Side-chain replacements in a minibinder for a DUF2861 protein

The surface this binder covers, on a DUF2861 domain-containing protein from Chromobacteriaceae, has two parts. One is a sheet and its adjoining loops, where aromatic side chains lie among charged ones. The other is a group of helices beside a loop rich in leucine and proline. The 72-residue minibinder spans both, with its N-terminal tail and first two helices on the sheet side and its third and fourth helices on the helical side.

The target sequence: MRPPFWLALAWAAQAAAAPLLPATPLEPAYHALLSGDRAGAWRQLDALGAAMSSAAQRQAWLTLQRELASGQCGRDAPAAPPAWLGDLELDLIQRDIPLSRVYNVRLNGVSPRRDLRWSLRLPDGRELFAGAKTRYDGRQFELESEDQAAALPPGVYRLTAQSGGETWRQDLSLPGMAAQDWLRRDGRKLAPRPPTQPSACPRPWLEQALLSQPDFELRWWQRRELGQTLRWPANPGEKLWASVSLLRAEFRGPIAVRQIHRVAAPLSQF

The starting binder: MSRRSPSYEERKKLNPGFYEFKASKPAPTKKREIDPESLGRALREGAAKVPGGIPDDLQWLEIVIAWARRQR

Here is the predicted structure of the unmutated complex.
């Protein structure tokens, strides 16, 4: 069945008004940005996935993602978790340990459900939560991916939640996490080198933690603001694992997205 | 060396004043009709400044961003 004549006329008129740029996969996102439709621009970024075929296109995608995030820190992205998921937070973690740098992802939130099954797919389709177990504490849940040597690339990640027979899927245009020097070691001292932040985003901050060995039970934890002295509590001779993290937060609609540079080692090395 | 992140509840117990940054509602945005003559001129002027006059995707994005920022 052919489309009616008036649909063809509407299409032709719309096309004559719409194409202001050469045809590229990014053109619909540019058009949305130019028209002030920032939620639409986020949707177009989310849809691009693997369509970008050149280094220039990938760099343009990343630049547009950063431009959109600078406006309202991603609060205007159209992510919509279902009613059975709240307070979602996705952490993209670089962890510097002695002689090694690893990356992983942590997800947490609130839910009345106890049967949550999670998937997070990288832009290349690899599963980050393979083998990950969801842990529950009251209405809080959390899970953490295994460590990997490869950085977390920028791109479109696919987050999927299942509970009973319900499935929720959300594509997320994320900045990734790669090779950051936000915490620079100078002997036994750590010097914060925070990233530049858009004014719409929270200021970066620091967190300190001490964990028991070998069980890694949390013994002490403190949030610090940039510029505060990083003080450790008195150590009664217990062997402790220590970490200092520099964190920055952004959002995709109601979902918090954090990038974390963590330095962790035995406390004696701090 | 494998190490899980501390949970929200563990952190809250050790620091009761602890809080997380939560998403707030975005400010409303208005969609605008594009004035095609004004935009076309601006895009052609931006493209002409690129060596060879043929922008790649990143150069086009920079032109687009500059225009969008001026319209705010």
């Amino acid at each position: 069945m052919r489309p009616p004549f008036w649909l063809a006329l509407a299409w032709a008129a719309q096309a004559a008004a719409a194409p202001l740029l050469p045809a590229t996969p990014l053109e619909p996102a540019y058009h949305a940005l130019l028209s002030g439709d920032r939620a639409g621009a986020w949707r177009q970024l989310d849809a691009l996935g693997a369509a970008m075929s050149s280094a220039a296109q990938r760099q343009a995608w990343l630049t547009l993602q950063r431009e959109l995030a600078s406006g309202q820190c991603g609060r205007d992205a159209p992510a919509a978790p279902p009613a059975w998921l709240g307070d979602l937070e996705l952490d993209l973690i670089q962890r510097d340990i002695p002689l090694s740098r690893v990356y992983n992802v942590r997800l947490n939130g609130v839910s009345p459900r106890r049967d949550l099954r999670w998937s997070l797919r990288l832009p290349d389709g690899r599963e980050l939560f393979a083998g990950a177990k969801t842990r529950y504490d009251g209405r809080q849940f959390e899970l953490e991916s295994e460590d990997q040597a490869a950085a977390l690339p920028p791109g479109v990640y696919r987050l999927t939640a299942q509970s009973g027979g319900e499935t929720w899927r959300q594509d997320l245009s994320l900045p990734g996490m790669a090779a950051q020097d936000w915490l620079r070691r100078d002997g036994r001292k750590l010097a914060p080198r925070p990233p530049t932040q858009p004014s719409a985003c929270p200021r970066p901050w620091l967190e300190q933690a001490l964990l028991s060995q070998p069980d890694f039970e949390l013994r002490w934890w403190q949030r610090r603001e940039l510029g505060q002295t990083l003080r450790w509590p008195a150590n009664p001779g217990e062997k402790l694992w220590a970490s200092v993290s520099l964190l920055r937060a952004e959002f995709r609609g109601p979902i918090a997205v954090r990038q974390i540079h963590r330095v962790a080692a035995p406390l004696s090395q701090f | 060396m494998s190490r899980r992140s501390p949970s929200y509840e563990e952190r809250k117990k050790l620091n009761p004043g602890f809080y997380e940054f939560k998403a707030s509602k975005p400010a409303p945005t208005k969609k605008r009709e594009i004035d095609p003559e004004s935009l076309g001129r601006a895009l052609r002027e931006g493209a002409a400044k690129v060596p060879g006059g043929i922008p790649d995707d990143l150069q086009w994005l920079e032109i687009v961003i500059a225009w969008a920022r001026r319209q705010r």

All structures and binding outcomes here are computed predictions, and none comes from an experiment. Each step is made from, and compared with, the best design so far.

Step 1, p.Leu14Pro in the binder's first helix, is predicted to diminish binding. Leu14 rests against the target's Leu218 and Trp220, whereas the proline variant cannot be placed reliably, so its contacts are unknown. Proline lacks the backbone NH that a helix uses for hydrogen bonding, and it may distort this segment as well as removing a hydrophobic contact. Leucine stays.

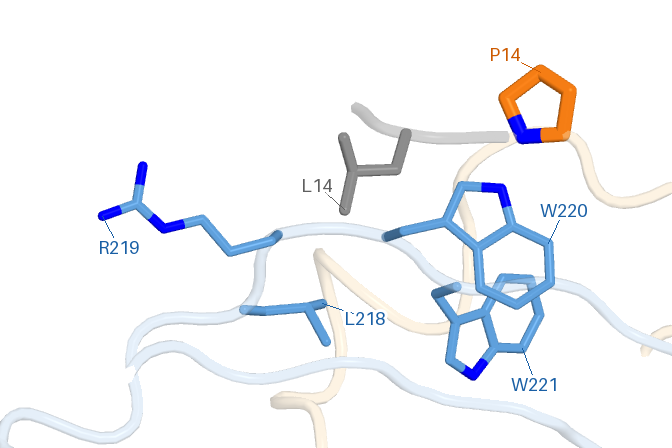
The p.Leu14Pro variant is overlaid on the earlier pose near target Leu218, Trp220 and Trp221, with the old side chain gray, the new one orange and target residues blue. Each close-up shows one of several predicted models, with close polar atoms joined by dashes; the text goes by what most predictions agree on, which may be fewer bonds.

Step 2 combines p.Ser5Phe in the tail with p.Pro36Arg in the third helix, for a predicted gain. Ser5 touches the target's Arg106 and hydrogen bonds to its Glu144; phenylalanine gives up that bonding and lies against both. Pro36 has no steady partner, while arginine reaches the target's Leu20 and hydrogen bonds to the backbone of its Ala18. Binder Thr29 and Asp56 also pick up contacts. Either replacement could help by covering more surface, and both are carried forward.

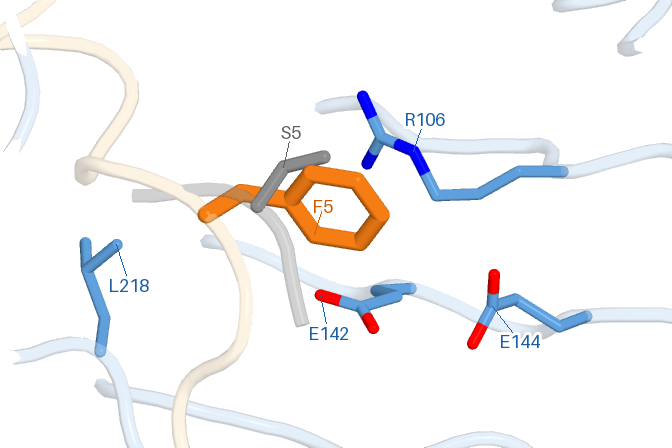
The p.Ser5Phe site is shown near target Arg106 and Glu144, with the old binder overlaid on the new pose.

Step 3, p.Phe5Tyr with p.Arg36Lys, leaves predicted binding about the same. Tyrosine stays on the target's Arg106 and adds hydrogen bonds to its Glu207 and Arg258. Lysine keeps the contact with target Leu20 but drops the bond to Ala18, and binder Tyr8 loses its bond to target Asp87. These changes may offset one another. Neither replacement is kept.

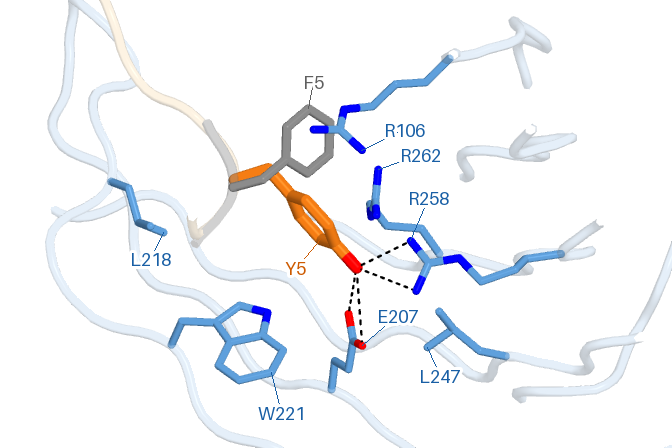
The p.Phe5Tyr replacement is shown with target Arg106, Glu207 and Arg258.

In step 4, p.Phe5Asp and p.Asp57Glu are together predicted to be harmless. Asp5 forms a salt bridge with the target's Arg106 but sits near the like charge of its Glu144, so attraction probably comes with repulsion. In the fourth helix, the longer Glu57 retains the contacts with target Tyr30 and Gln57 and adds hydrogen bonds to Thr24 and the Leu26 backbone. The extra bonding brings no net advantage, and the pair is set aside.

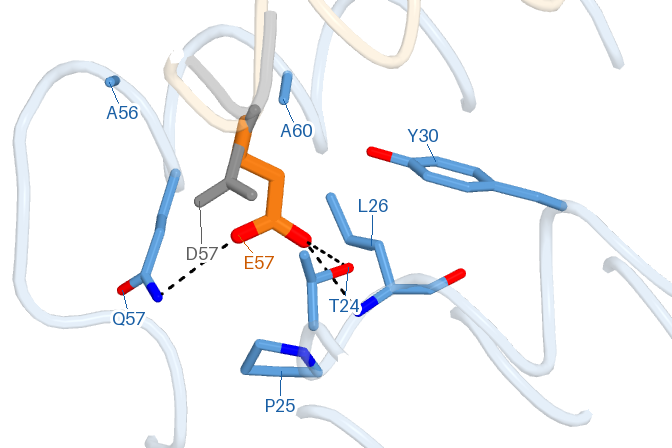
The p.Asp57Glu replacement is shown among target Thr24, Leu26, Tyr30 and Gln57.

Step 5 pairs p.Pro6Val in the tail with p.Phe18Tyr in the second helix, with no appreciable change in predicted binding. Valine keeps proline's contact with target Trp221 but not Leu218. Nearby, binder Arg3 loses its backbone pairing with that leucine, and Phe5 shifts to target Asp137. Tyr18 remains against the target's Trp205, Ala249 and Phe251, exchanging contact with Pro202 for a hydrogen bond to Glu89. This aromatic site seems to accommodate a hydroxyl, but the best design so far stands.

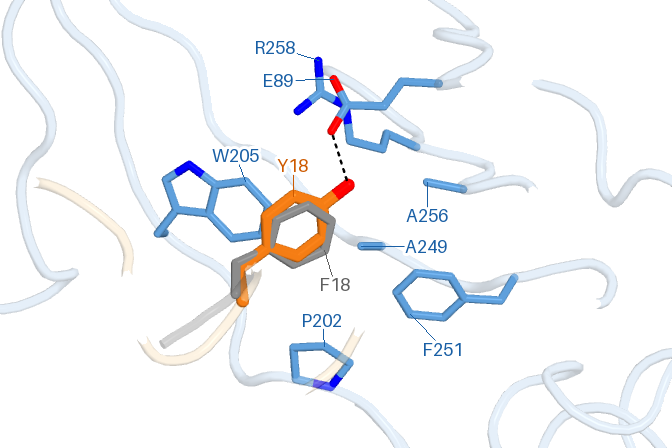
The p.Phe18Tyr replacement is shown with target Glu89, Trp205, Ala249 and Phe251.

Step 6, p.Leu61Ala in the fourth helix, is predicted to boost binding. Leucine touches the target's Tyr30, Ala60, Thr63 and Leu64. Alanine keeps the first two and takes over a backbone hydrogen bond to Tyr30 from binder Asp57. Binder Ile65 now meets target Thr63 and Leu64, and binder Ala68 meets target Leu33, although binder Arg36 loses its hydrogen bond and Asp56 its contact. The smaller side chain probably lets the helix settle more snugly. Ala61 is carried forward.

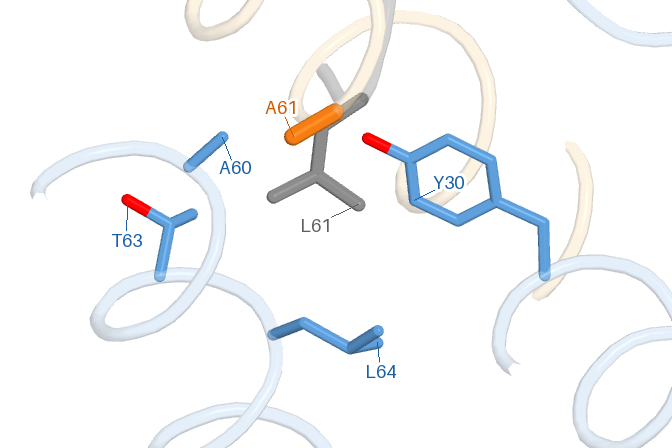
The p.Leu61Ala replacement is shown with target Tyr30, Ala60, Thr63 and Leu64.

Step 7, p.Asp57Leu, gives a predicted loss. Like aspartate, leucine lies against the target's Ala56 and Gln57, and it also reaches Thr24. Binder Arg36 regains its hydrogen bond, but Ala61 loses its hold on target Tyr30, and Ile65 leaves target Leu64. A branched hydrocarbon at this fairly polar spot may unseat the fourth helix. Aspartate stays.

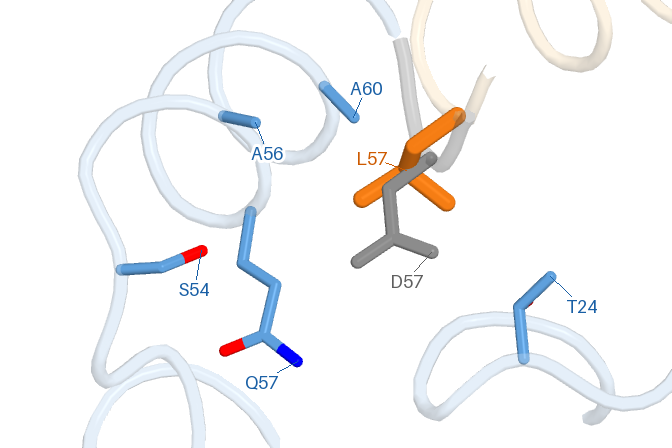
The p.Asp57Leu replacement is shown near target Thr24, Ala56 and Gln57.

In step 8, p.Phe21Tyr with p.Val64Ala is predicted to be harmful. In the second helix, tyrosine preserves the ring's contacts with target Arg75, Pro202 and Phe251 and adds a hydrogen bond to the Ala200 backbone. In the fourth, valine fits against the target's Tyr30 and Leu34, which alanine only grazes. Lost hydrophobic packing is the likelier cause, though the two replacements are not tested separately. Both are dropped.

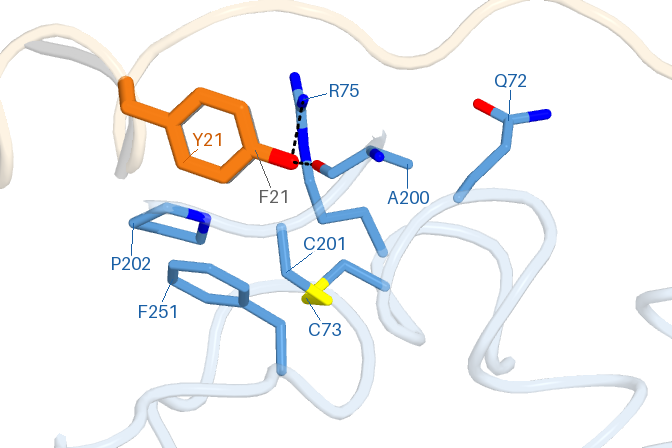
The p.Phe21Tyr replacement is shown with target Arg75, Ala200, Pro202 and Phe251.

Step 9 brings together p.Phe5Tyr and p.Asp57Glu, and the prediction is essentially unchanged. Tyrosine keeps the ring on target Arg106 and this time hydrogen bonds to Glu144. Glutamate holds aspartate's contacts, adding one with target Thr24 and a hydrogen bond to Gln57. Such bonds may do little more than replace those made with water. Phe5 and Asp57 remain in the binder.

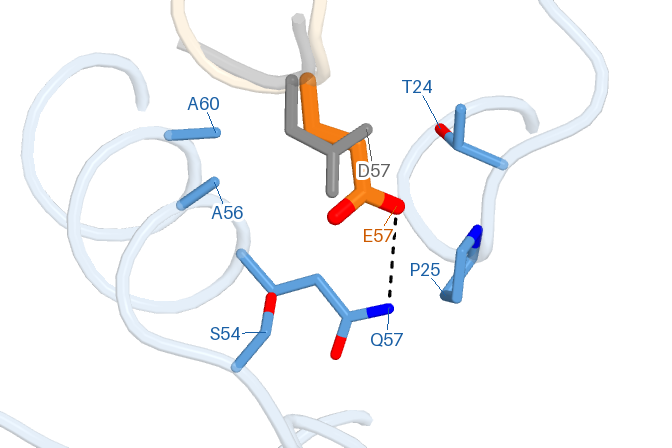
The p.Asp57Glu replacement is shown beside target Thr24, Ala56 and Gln57.

Step 10, p.Arg72Glu at the binder's C-terminus, is predicted to be harmless. Arginine forms a salt bridge with the target's Glu67 while lying close to its Arg38; glutamate pairs with Arg38 instead. With both charges on offer, this site appears to have little preference between them. Arginine is retained.

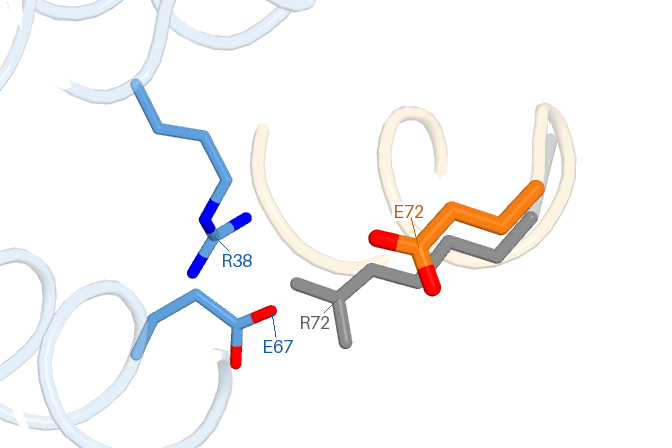
The p.Arg72Glu replacement is shown with target Arg38 and Glu67.

Step 11, p.Arg44Glu in the third helix, is predicted to be helpful. Neither side chain makes a lasting contact with the target. Elsewhere, binder Asp57 gains target Thr24 and binder Val64 gains target Pro22, while binder Leu43 leaves target Leu21. The contacts do not clearly explain the result, which may be an indirect effect on how the helices sit. Glu44 is carried forward.

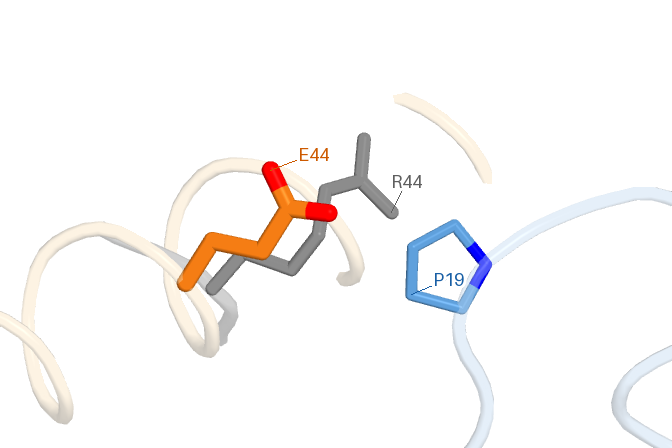
The p.Arg44Glu replacement is shown with target Pro19.

Step 12, p.Asp57His, is predicted to diminish binding. Histidine keeps the contacts with target Thr24, Ala56 and Gln57 and even hydrogen bonds to the glutamine. Binder Leu43 and Leu58 gain contacts, while Val64 loses target Pro22, so the contacts alone give no clear reason. Taken with the leucine and glutamate variants, the result suggests that position 57 prefers an acid, perhaps because negative charge suits the beginning of a helix. Aspartate stays again.

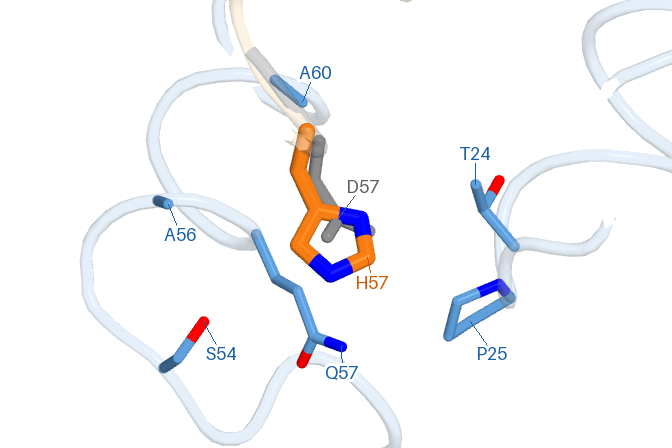
The p.Asp57His replacement is shown near target Thr24, Ala56 and Gln57.

Step 13, p.Arg36Leu with p.Leu39Phe, both in the third helix, produces a large predicted loss. The partners are unchanged: target Leu20 for position 36, and target Leu21 and Leu34 for position 39. However, binder Asp57 and Val64 lose the contacts gained in step 11. The bulkier ring may wedge the helices away, or position 36 may need a long, basic side chain. The contacts do not account for the size of the effect, and neither replacement is kept.

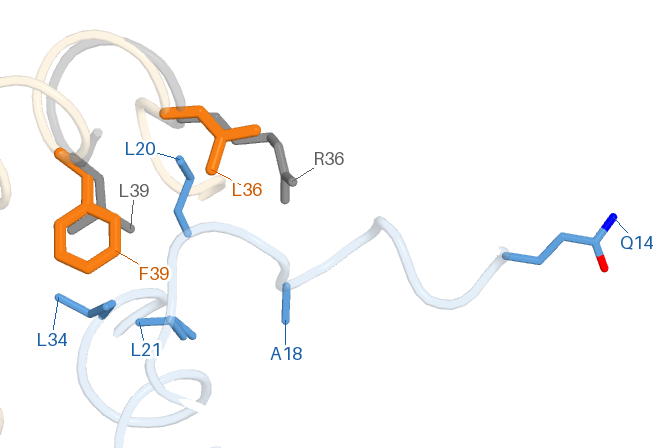
The p.Arg36Leu and p.Leu39Phe replacements are shown with target Leu20, Leu21 and Leu34.

In step 14, p.Met1Glu with p.Glu44Leu is predicted to be neutral. The binder's first residue loses its backbone hydrogen bond to target Asp137 and finds no regular partner, and Leu44, like glutamate, stays clear of the target. This hints that removing arginine matters more at position 44 than having glutamate, although the new acid at position 1 could be compensating. The best design so far is unchanged.

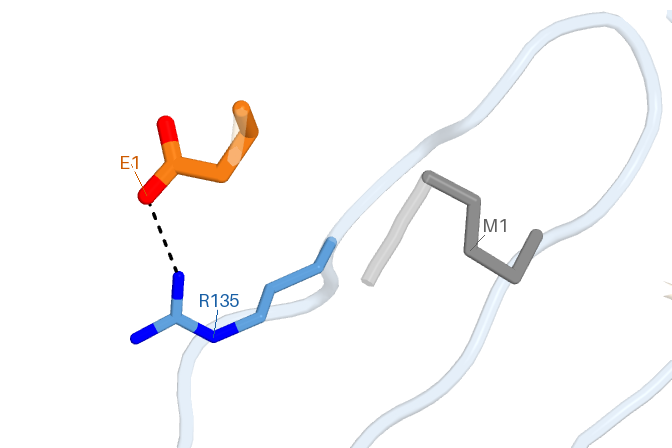
The p.Met1Glu site is shown near target Arg135, with the old binder overlaid on the new pose.

Step 15, p.Met1Leu, makes little difference to predicted binding. Leucine touches the target's Arg135 in place of methionine's backbone bond to Asp137, and binder Leu43 and Trp60 gain contacts with target Pro22 and Thr24, respectively. The tip of the tail seems tolerant, and methionine stays.

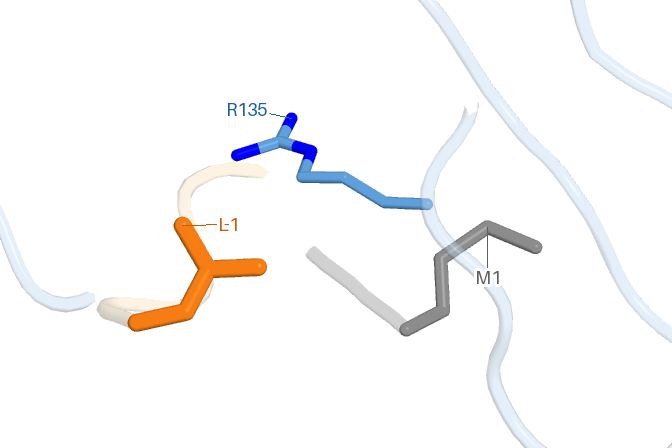
The p.Met1Leu site is shown beside target Arg135, with the old binder overlaid on the new pose.

The best design overall is the one from step 11, carrying p.Ser5Phe, p.Pro36Arg, p.Arg44Glu and p.Leu61Ala. It shows a large predicted gain over the start, and its interface is modelled with confidence.

Its sequence: MSRRFPSYEERKKLNPGFYEFKASKPAPTKKREIDRESLGRALEEGAAKVPGGIPDDLQWAEIVIAWARRQR

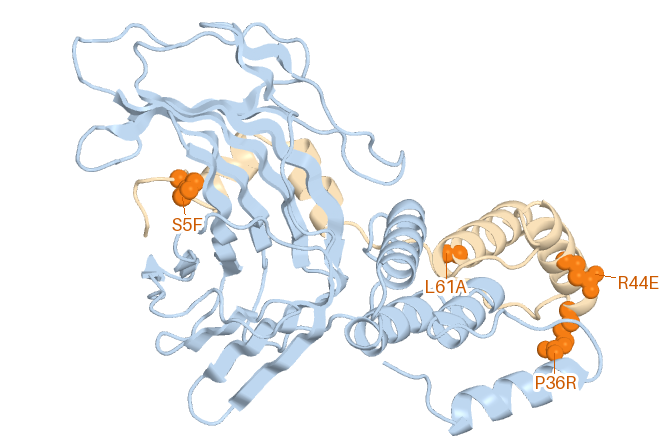
The whole final complex is shown with the target pale blue, the binder pale orange and the side chains that differ from the start as orange spheres.

On the sheet side, the predictions favor a binder with aromatic rings at positions 18 and 21, around the target's Pro202 and Phe251, and leucine at 14 against its Trp221. Binder Arg11 and Lys22 pair with target Glu89 in the model, though neither is varied here. Phenylalanine at 5 and arginine at 36 are favored as a pair, with tyrosine or aspartate at 5 and lysine at 36 tolerated in the combinations tried.

On the helical side, the predictions favor a close match in size around the target's Tyr30 and Leu34: a small residue at binder position 61, and probably valine at 64 and leucine at 39. They also favor an acid at 57 and glutamate over arginine at 44, while the terminal residues are permissive. They argue against proline at 14, leucine or histidine at 57, tyrosine at 21 combined with alanine at 64, and above all leucine at 36 combined with phenylalanine at 39. Extra hydrogen bonds repeatedly bring no predicted gain, so a replacement is best judged by how the whole helix sits afterward.